Researcher: The target is a bacterial alpha-galactosidase/6-phospho-beta-glucosidase from glycosyl hydrolase family 4.

Target sequence: MTKFSVVVAGGGSTFTPGIVLMLLVNQDRFPLRALKFYDNDGARQEVIAEACKVILKEKAPDIAFSYTTDPEVAFSDVDFVMAHIRVGKYPMRETG

Starting nanobody, numbered sequentially rather than by an antibody scheme: QVQLQESGGGLVQAGGSLRLSCAASERTLSRVAVGWFRQGPGKEREFAAAILWSANRTYYADSVKGRFTISRDNDKNTVYLQMNSLKPDDTAVYYCAADKFLSVKDIGRPSEYDYWGQGTQVTVSS

In silico complex, binder last:
Amino acid sequence: MTKFSVVVAGGGSTFTPGIVLMLLVNQDRFPLRALKFYDNDGARQEVIAEACKVILKEKAPDIAFSYTTDPEVAFSDVDFVMAHIRVGKYPMRETG
Amino acid sequence: QVQLQESGGGLVQAGGSLRLSCAASERTLSRVAVGWFRQGPGKEREFAAAILWSANRTYYADSVKGRFTISRDNDKNTVYLQMNSLKPDDTAVYYCAADKFLSVKDIGRPSEYDYWGQGTQVTVSS
């Protein structure tokens, strides 16, 4: 089964933990090999990303997880980019 | 479980070269950071070099920059550390480490890595 690599753009958003939980619930239809957060605000992202890391280590330890402020690192080897939006929908966009 | 095995250590004269290898028992290296750390006599473990596999991005401690080169072989699931222009101060046990959960800014911190090899001794004689 093909597993996907996803980056959450704006990973420092308070909506990001909800995105992570939604991805975990949908693993059977959308299996992940890797999940990355990207945000240019490293301090804000660190708070959110470290909380999500605890969740991911417990619930999905086979998914590789990282976060960065470097867009070249963030968008390498990525199948989909998820950008947060204020209206409560989590759009997914194919990068290739 | 990920198992890491270092090889390539030994005794070498100052100015010489060695290549260390880090082989993994599964494909963890293809999805994670791999780092080399070293611990000299009476010193704490310190960062030498690391590679982010998916981005093919490399990082070096200032003390080894220009002399050491980290690289990878996707087919062999192996990371190499080419060490040139070796100095007595490079004498240490060299450890390979890997992690699946990474803050990229902390790639040089040993606490960021959950998986460690047993180490290989590098001794540089004057």

Modeller: Every structure and outcome here reflects a computed view of the interface, not a laboratory measurement.

Researcher: Is predicted binding better after changing the binder's lysine 105 to arginine, in CDR3?

Modeller: No, it's far worse. Lys105 forms a salt bridge with target Glu46, whereas the arginine design cannot be placed reliably on the target. Both side chains are positive, so charge alone apparently isn't enough. The starting design remains the parent, the one we build on.

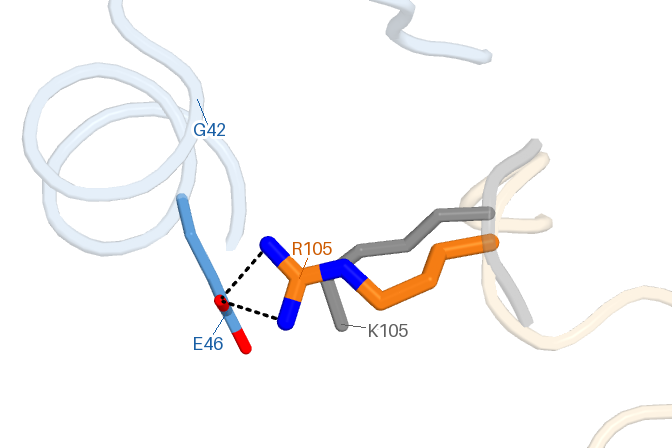
Binder lysine 105 to arginine near target Gly42 and Glu46, with the old side chain gray, the new one orange and target residues blue. Each close-up shows one of several predicted models, with close polar atoms joined by dashes; some don't hold up in repeat predictions, and the text doesn't count them.

Researcher: Is modelled binding lower or higher after glycine 108 to tyrosine, also in CDR3?

Modeller: Neither; it's essentially the same. Neither residue keeps a contact with the target, so the added ring seems to find no partner. The parent keeps glycine.

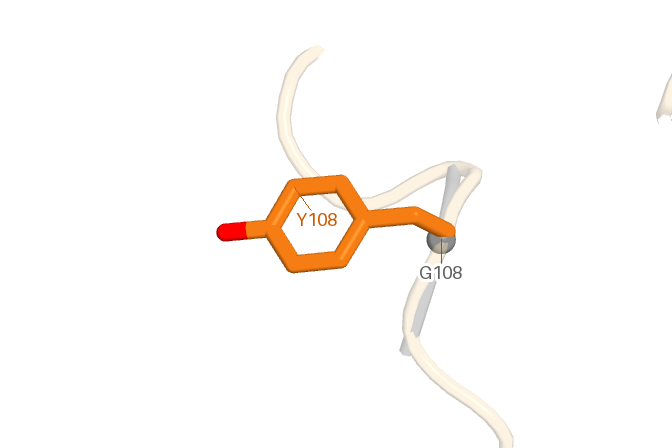
Binder glycine 108 to tyrosine, with no target residue close enough to draw.

Researcher: Does tyrosine 59 to phenylalanine, in the binder's CDR2, weaken binding?

Modeller: Yes, in the prediction it does. Tyr59 only grazes target Val73, yet without its hydroxyl the binder's placement becomes uncertain. That faint contact doesn't explain the loss. Tyrosine stays.

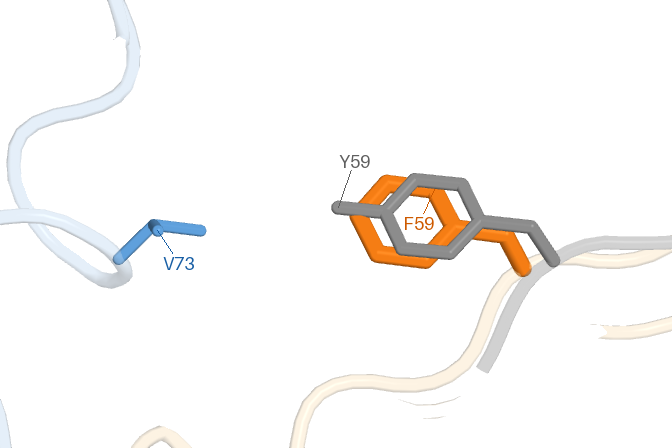
Binder tyrosine 59 to phenylalanine beside target Val73.

Researcher: Which way does affinity shift with two CDR1 replacements together, leucine 29 to serine and valine 34 to methionine?

Modeller: Upward; predicted affinity rises. Neither position has a steady target contact before or after, but binder Val32 now rests against target Ser66. The pair may act indirectly by adjusting how CDR1 sits, and neither can be credited alone. Both go into the new parent.

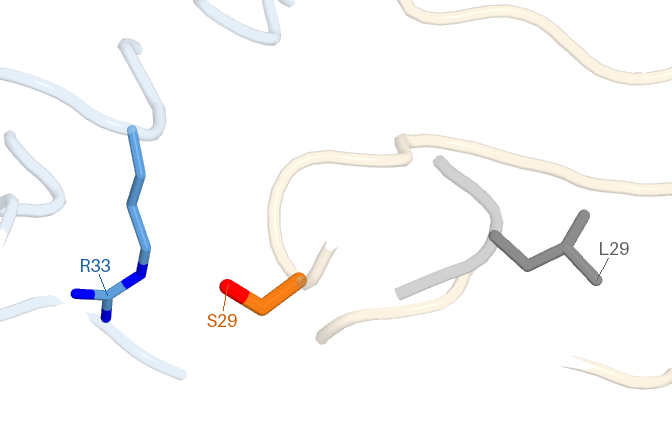
Binder leucine 29 to serine near target Arg33, with the old binder laid onto the new pose.

Researcher: Do arginine 57 to alanine in CDR2 and leucine 102 to lysine in CDR3 together tighten or loosen the modelled complex?

Modeller: They loosen it greatly. In the parent, Arg57 makes salt bridges with target Asp70 and Glu72, while the backbone of Leu102 hydrogen-bonds to that of target Phe65 and Tyr67. The new design has no dependable pose. Losing the bridges or putting a charge beside the target's aromatic strand could each be responsible. Neither replacement is kept.

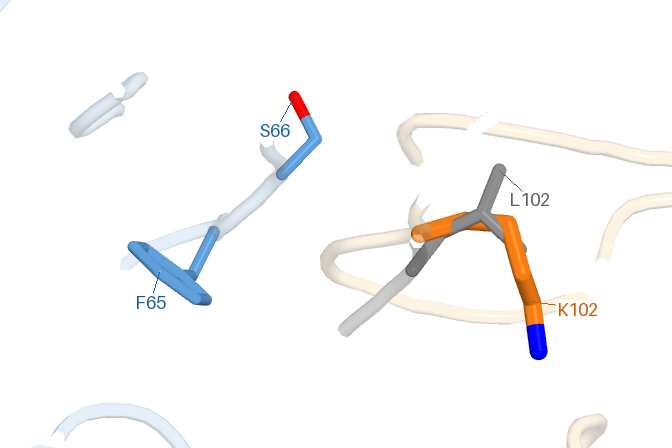
Binder leucine 102 to lysine near target Phe65 and Ser66, with the variant laid onto the parent's pose.

Researcher: Will the target be bound less tightly after valine 104 to tyrosine in CDR3?

Modeller: Yes, far less tightly, by prediction. Val104 pairs its backbone with target Tyr67 and sits against target Thr68. With tyrosine, no convincing arrangement emerges, perhaps because the ring is too large to fit so close to the strand. The parent is unchanged.

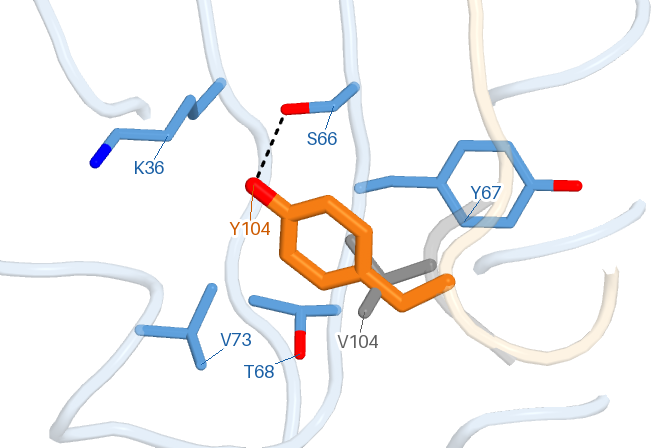
Binder valine 104 to tyrosine among target Lys36, Ser66, Tyr67, Thr68 and Val73.

Researcher: Is computed binding better after valine 104 to leucine, or not?

Modeller: It's much worse. Leucine keeps the backbone bond to target Tyr67 and the packing against Thr68, and even reaches target Val73, so the contacts don't account for the drop. Valine branches at its beta carbon, which favors an extended strand, and that shape may matter more than extra reach. Valine stays.

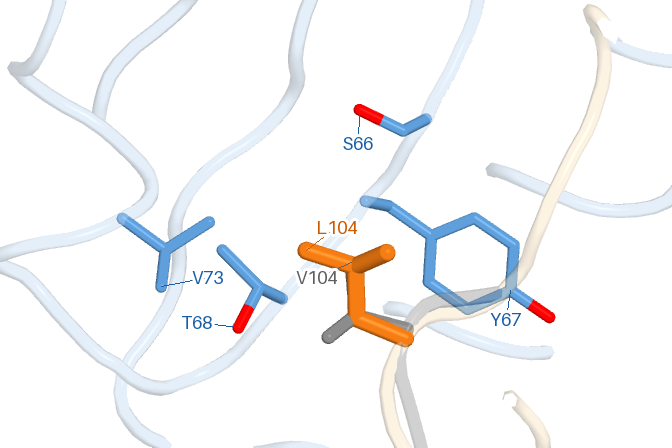
Binder valine 104 to leucine beside target Ser66, Tyr67, Thr68 and Val73.

Researcher: Is binding lower or higher after leucine 102 to valine plus serine 103 to isoleucine in CDR3?

Modeller: Lower, as modelled. Binder position 102 keeps its backbone bond to target Phe65 but loses the one to Tyr67. Ser103 touches and hydrogen-bonds to target Tyr67; isoleucine gives up that bond and lies against target Glu50 and Tyr67. Binder Arg57 also gains contact with target Val73. The strand pairing may be disturbed, though this design can't say by which replacement. Both are dropped.

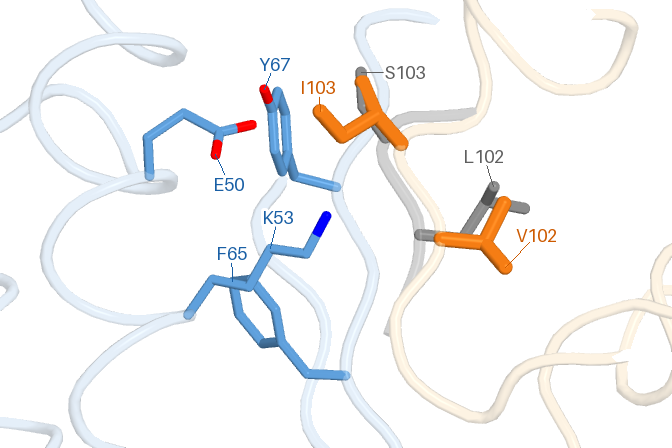
Binder leucine 102 to valine and serine 103 to isoleucine near target Glu50, Lys53, Phe65 and Tyr67.

Researcher: Does changing the binder's lysine 105 to histidine weaken predicted binding?

Modeller: Yes, it does. The salt bridge with target Glu46 disappears, and histidine, shorter and mostly uncharged, finds no lasting contact in its place. That uncompensated loss plausibly explains the result, and the parent keeps lysine.

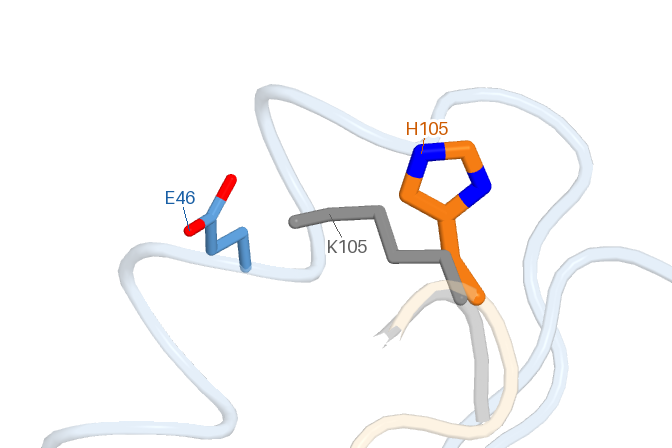
Binder lysine 105 to histidine near target Glu46.

Researcher: In which direction does the binder's leucine 102 to tyrosine move affinity?

Modeller: Downward; expected affinity drops sharply. Leu102 makes backbone bonds with target Phe65 and Tyr67, but the tyrosine design has no well-defined position on the target. Tyrosine offers the same backbone groups, so its bulky ring may be obstructing the pairing. Leucine stays.

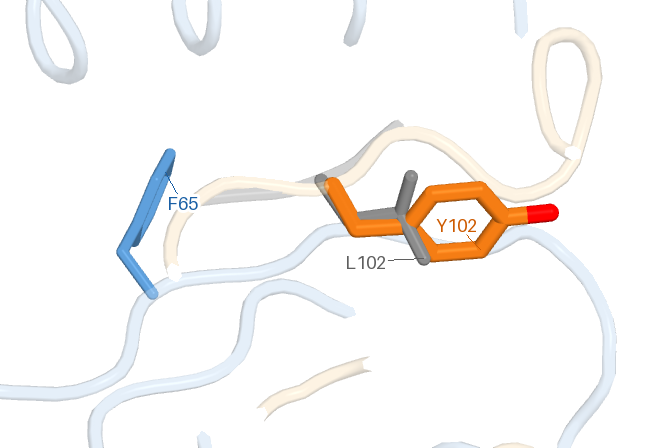
Binder leucine 102 to tyrosine beside target Phe65.

Researcher: In the model, does arginine 31 to leucine in CDR1 tighten or loosen the complex?

Modeller: It tightens the complex. Both residues only brush target Ala64, so the contacts offer no clear reason. Removing a long, charged side chain from the rim of the interface may help indirectly. The design with Leu31 becomes the parent.

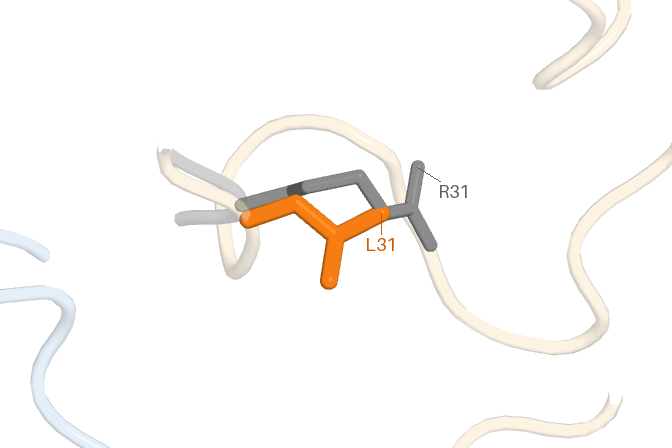
Binder arginine 31 to leucine, with no target residue near enough to show.

Researcher: Will the target be held less tightly after leucine 102 to tryptophan with serine 103 to tyrosine in CDR3?

Modeller: Yes, the predicted hold is much weaker. The parent has Leu102 bonded to the target's backbone and Ser103 against target Tyr67; with both rings added, the docking is unresolved. Crowding along the strand is a reasonable guess, though I can't apportion it. Neither is carried forward.

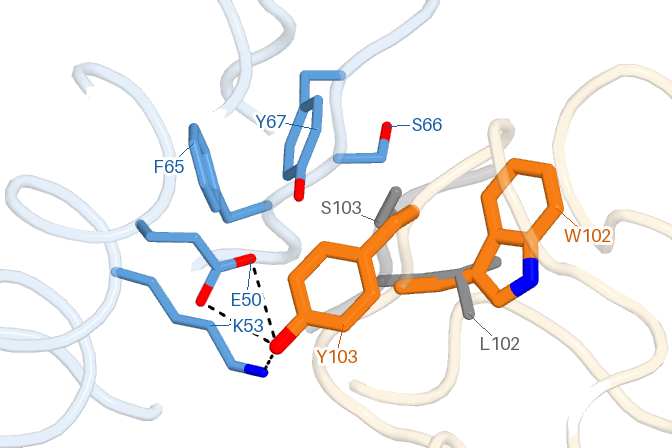
Binder leucine 102 to tryptophan and serine 103 to tyrosine near target Glu50, Lys53, Phe65, Ser66 and Tyr67.

Researcher: Is binding better after changing the binder's serine 103 to alanine?

Modeller: Better, yes, according to the prediction. Both residues lie against target Tyr67, and in this parent the serine makes no hydrogen bond to it. Alanine sheds the polar hydroxyl and stays small, which probably suits an aromatic neighbor in a confined spot. Ala103 joins the parent.

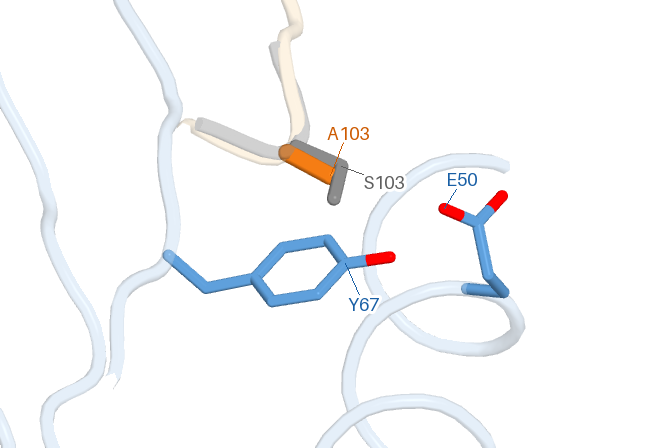
Binder serine 103 to alanine beside target Glu50 and Tyr67.

Researcher: Is computed binding lower or higher with leucine 52 to isoleucine in CDR2 and phenylalanine 101 to tyrosine in CDR3?

Modeller: Lower. Binder position 52 touches target Val73 either way. Phe101 nestles among target Lys53, Leu56, Lys57, Pro61 and Phe65; tyrosine loses the packing with Leu56 and Pro61 and instead hydrogen-bonds to the Pro61 backbone. Binder Arg57 adds packing against target Glu72 and Val73. The pocket may prefer a nonpolar ring, but the replacements aren't separated. The parent stands.

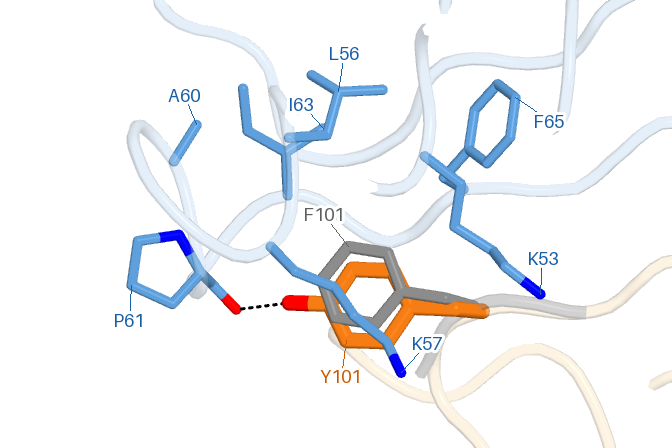
Binder phenylalanine 101 to tyrosine among target residues including Lys53, Leu56, Lys57, Pro61 and Phe65.

Researcher: Does arginine 109 to lysine in CDR3 weaken binding?

Modeller: No, predicted binding looks unaffected. The charge is preserved, and neither side chain engages the target consistently. The parent retains arginine.

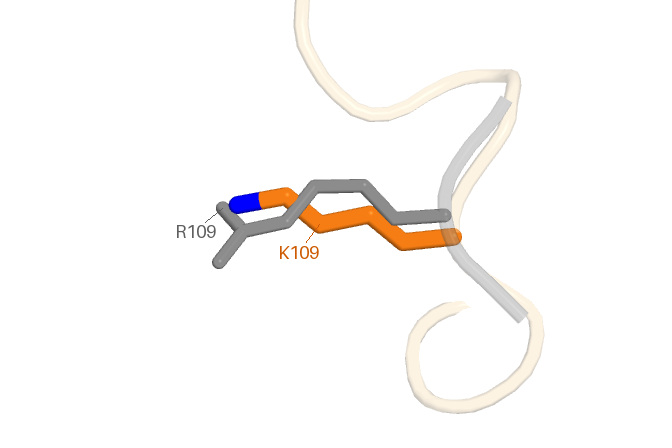
Binder arginine 109 to lysine, with no target residue within drawing range.

Researcher: Which way does the binder's leucine 102 to valine, on its own, shift affinity?

Modeller: Neither way; expected affinity is about unchanged. Valine keeps the backbone bonds with target Phe65 and Tyr67. Binder Arg57 and Lys105 gain packing against target Val73 and Glu46, respectively, while binder Val32 and Ala55 lose theirs against target Ser66 and Val73. This hints that isoleucine 103 was the trouble in the earlier pair, although the parent has changed since. Leucine stays.

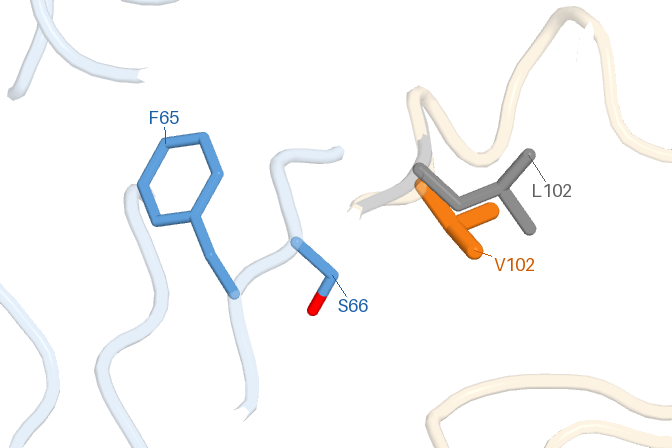
Binder leucine 102 to valine beside target Phe65 and Ser66.

Researcher: Does the binder's valine 104 to isoleucine tighten or loosen the complex?

Modeller: Neither; the modelled complex is about as tight. Isoleucine keeps the backbone bond with target Tyr67 and the contact with Thr68, trading packing against Tyr67 for target Ser66 and Val73. Binder Ala55 loses touch with that valine. Since leucine and tyrosine fare so poorly here, beta branching looks like the useful feature. The parent keeps valine.

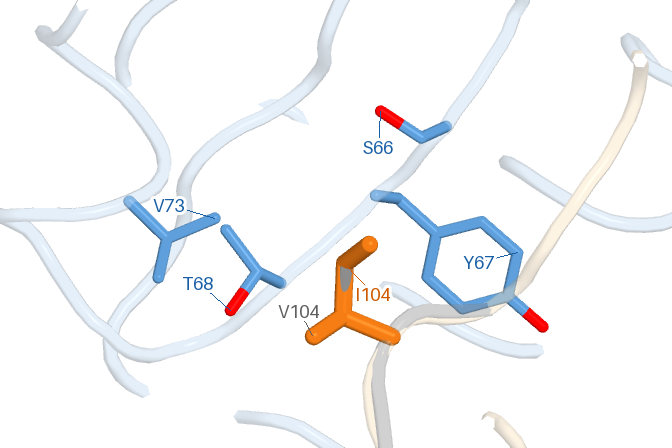
Binder valine 104 to isoleucine beside target Ser66, Tyr67, Thr68 and Val73.

Researcher: Will the target be bound less tightly after alanine 55 to lysine in CDR2?

Modeller: Yes, less tightly in the model. Alanine sits against target Val73, whereas lysine meets target Ser76 instead, and binder Ser54 loses contact with target Asp77. The long, charged side chain may unseat this part of the loop. Alanine stays.

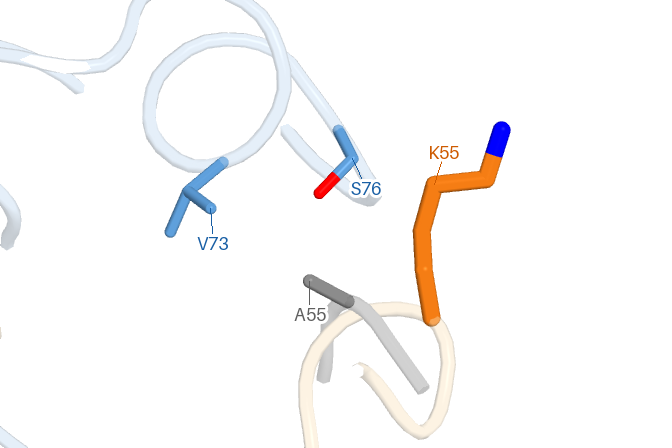
Binder alanine 55 to lysine near target Val73 and Ser76.

Researcher: On the present parent, is predicted binding better after lysine 105 to histidine?

Modeller: Not better; about unchanged. The salt bridge with target Glu46 is lost again, but this time histidine leans on target Tyr67, which may compensate. The same replacement can thus fare differently in different parents. Lysine is retained.

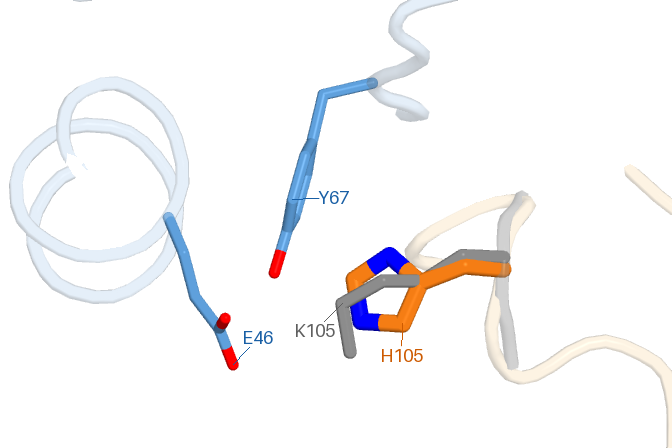
Binder lysine 105 to histidine near target Glu46 and Tyr67.

Researcher: Which design is best overall?

Modeller: The one combining leucine 29 to serine, arginine 31 to leucine, valine 34 to methionine and serine 103 to alanine. It is predicted to bind far better than the start, with moderate confidence in its interface.

Its sequence: QVQLQESGGGLVQAGGSLRLSCAASERTSSLVAMGWFRQGPGKEREFAAAILWSANRTYYADSVKGRFTISRDNDKNTVYLQMNSLKPDDTAVYYCAADKFLAVKDIGRPSEYDYWGQGTQVTVSS

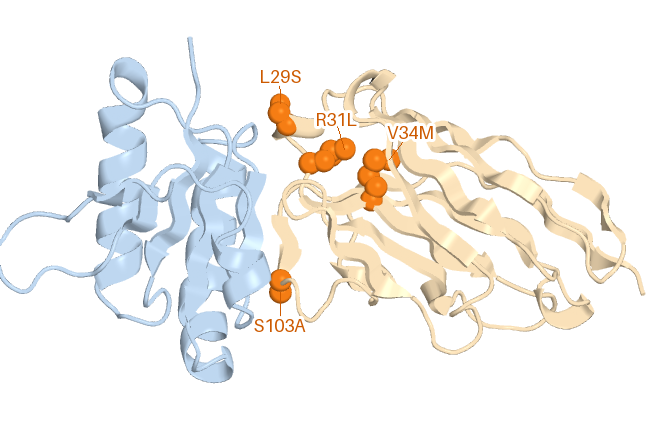
The whole final complex, with the target pale blue, the binder pale orange and side chains that differ from the start as orange spheres.

Researcher: What does this target want from a binder?

Modeller: The predictions favor a CDR3 whose backbone, at positions 100, 102 and 104, pairs with the target strand at Phe65 and Tyr67. Along that binder stretch they favor phenylalanine at 101 for the pocket between helix and strand, leucine or valine at 102, a small alanine at 103, and beta-branched valine or isoleucine at 104.

Complementary charges surround this core: binder Arg57 meets target Asp70 and Glu72, binder Lys105 meets target Glu46, and binder Glu112 and Asp114 meet target Lys53 and Lys57, respectively. Binder Leu52 and Ala55 cover target Val73, and binder Val32 lies along target Ala64 to Ser66. The CDR1 replacements are favored despite making little direct contact.

In the binder, the predictions argue against large rings at 102 or 104, leucine at 104, arginine at 105, lysine at 55, and removing the hydroxyl of Tyr59.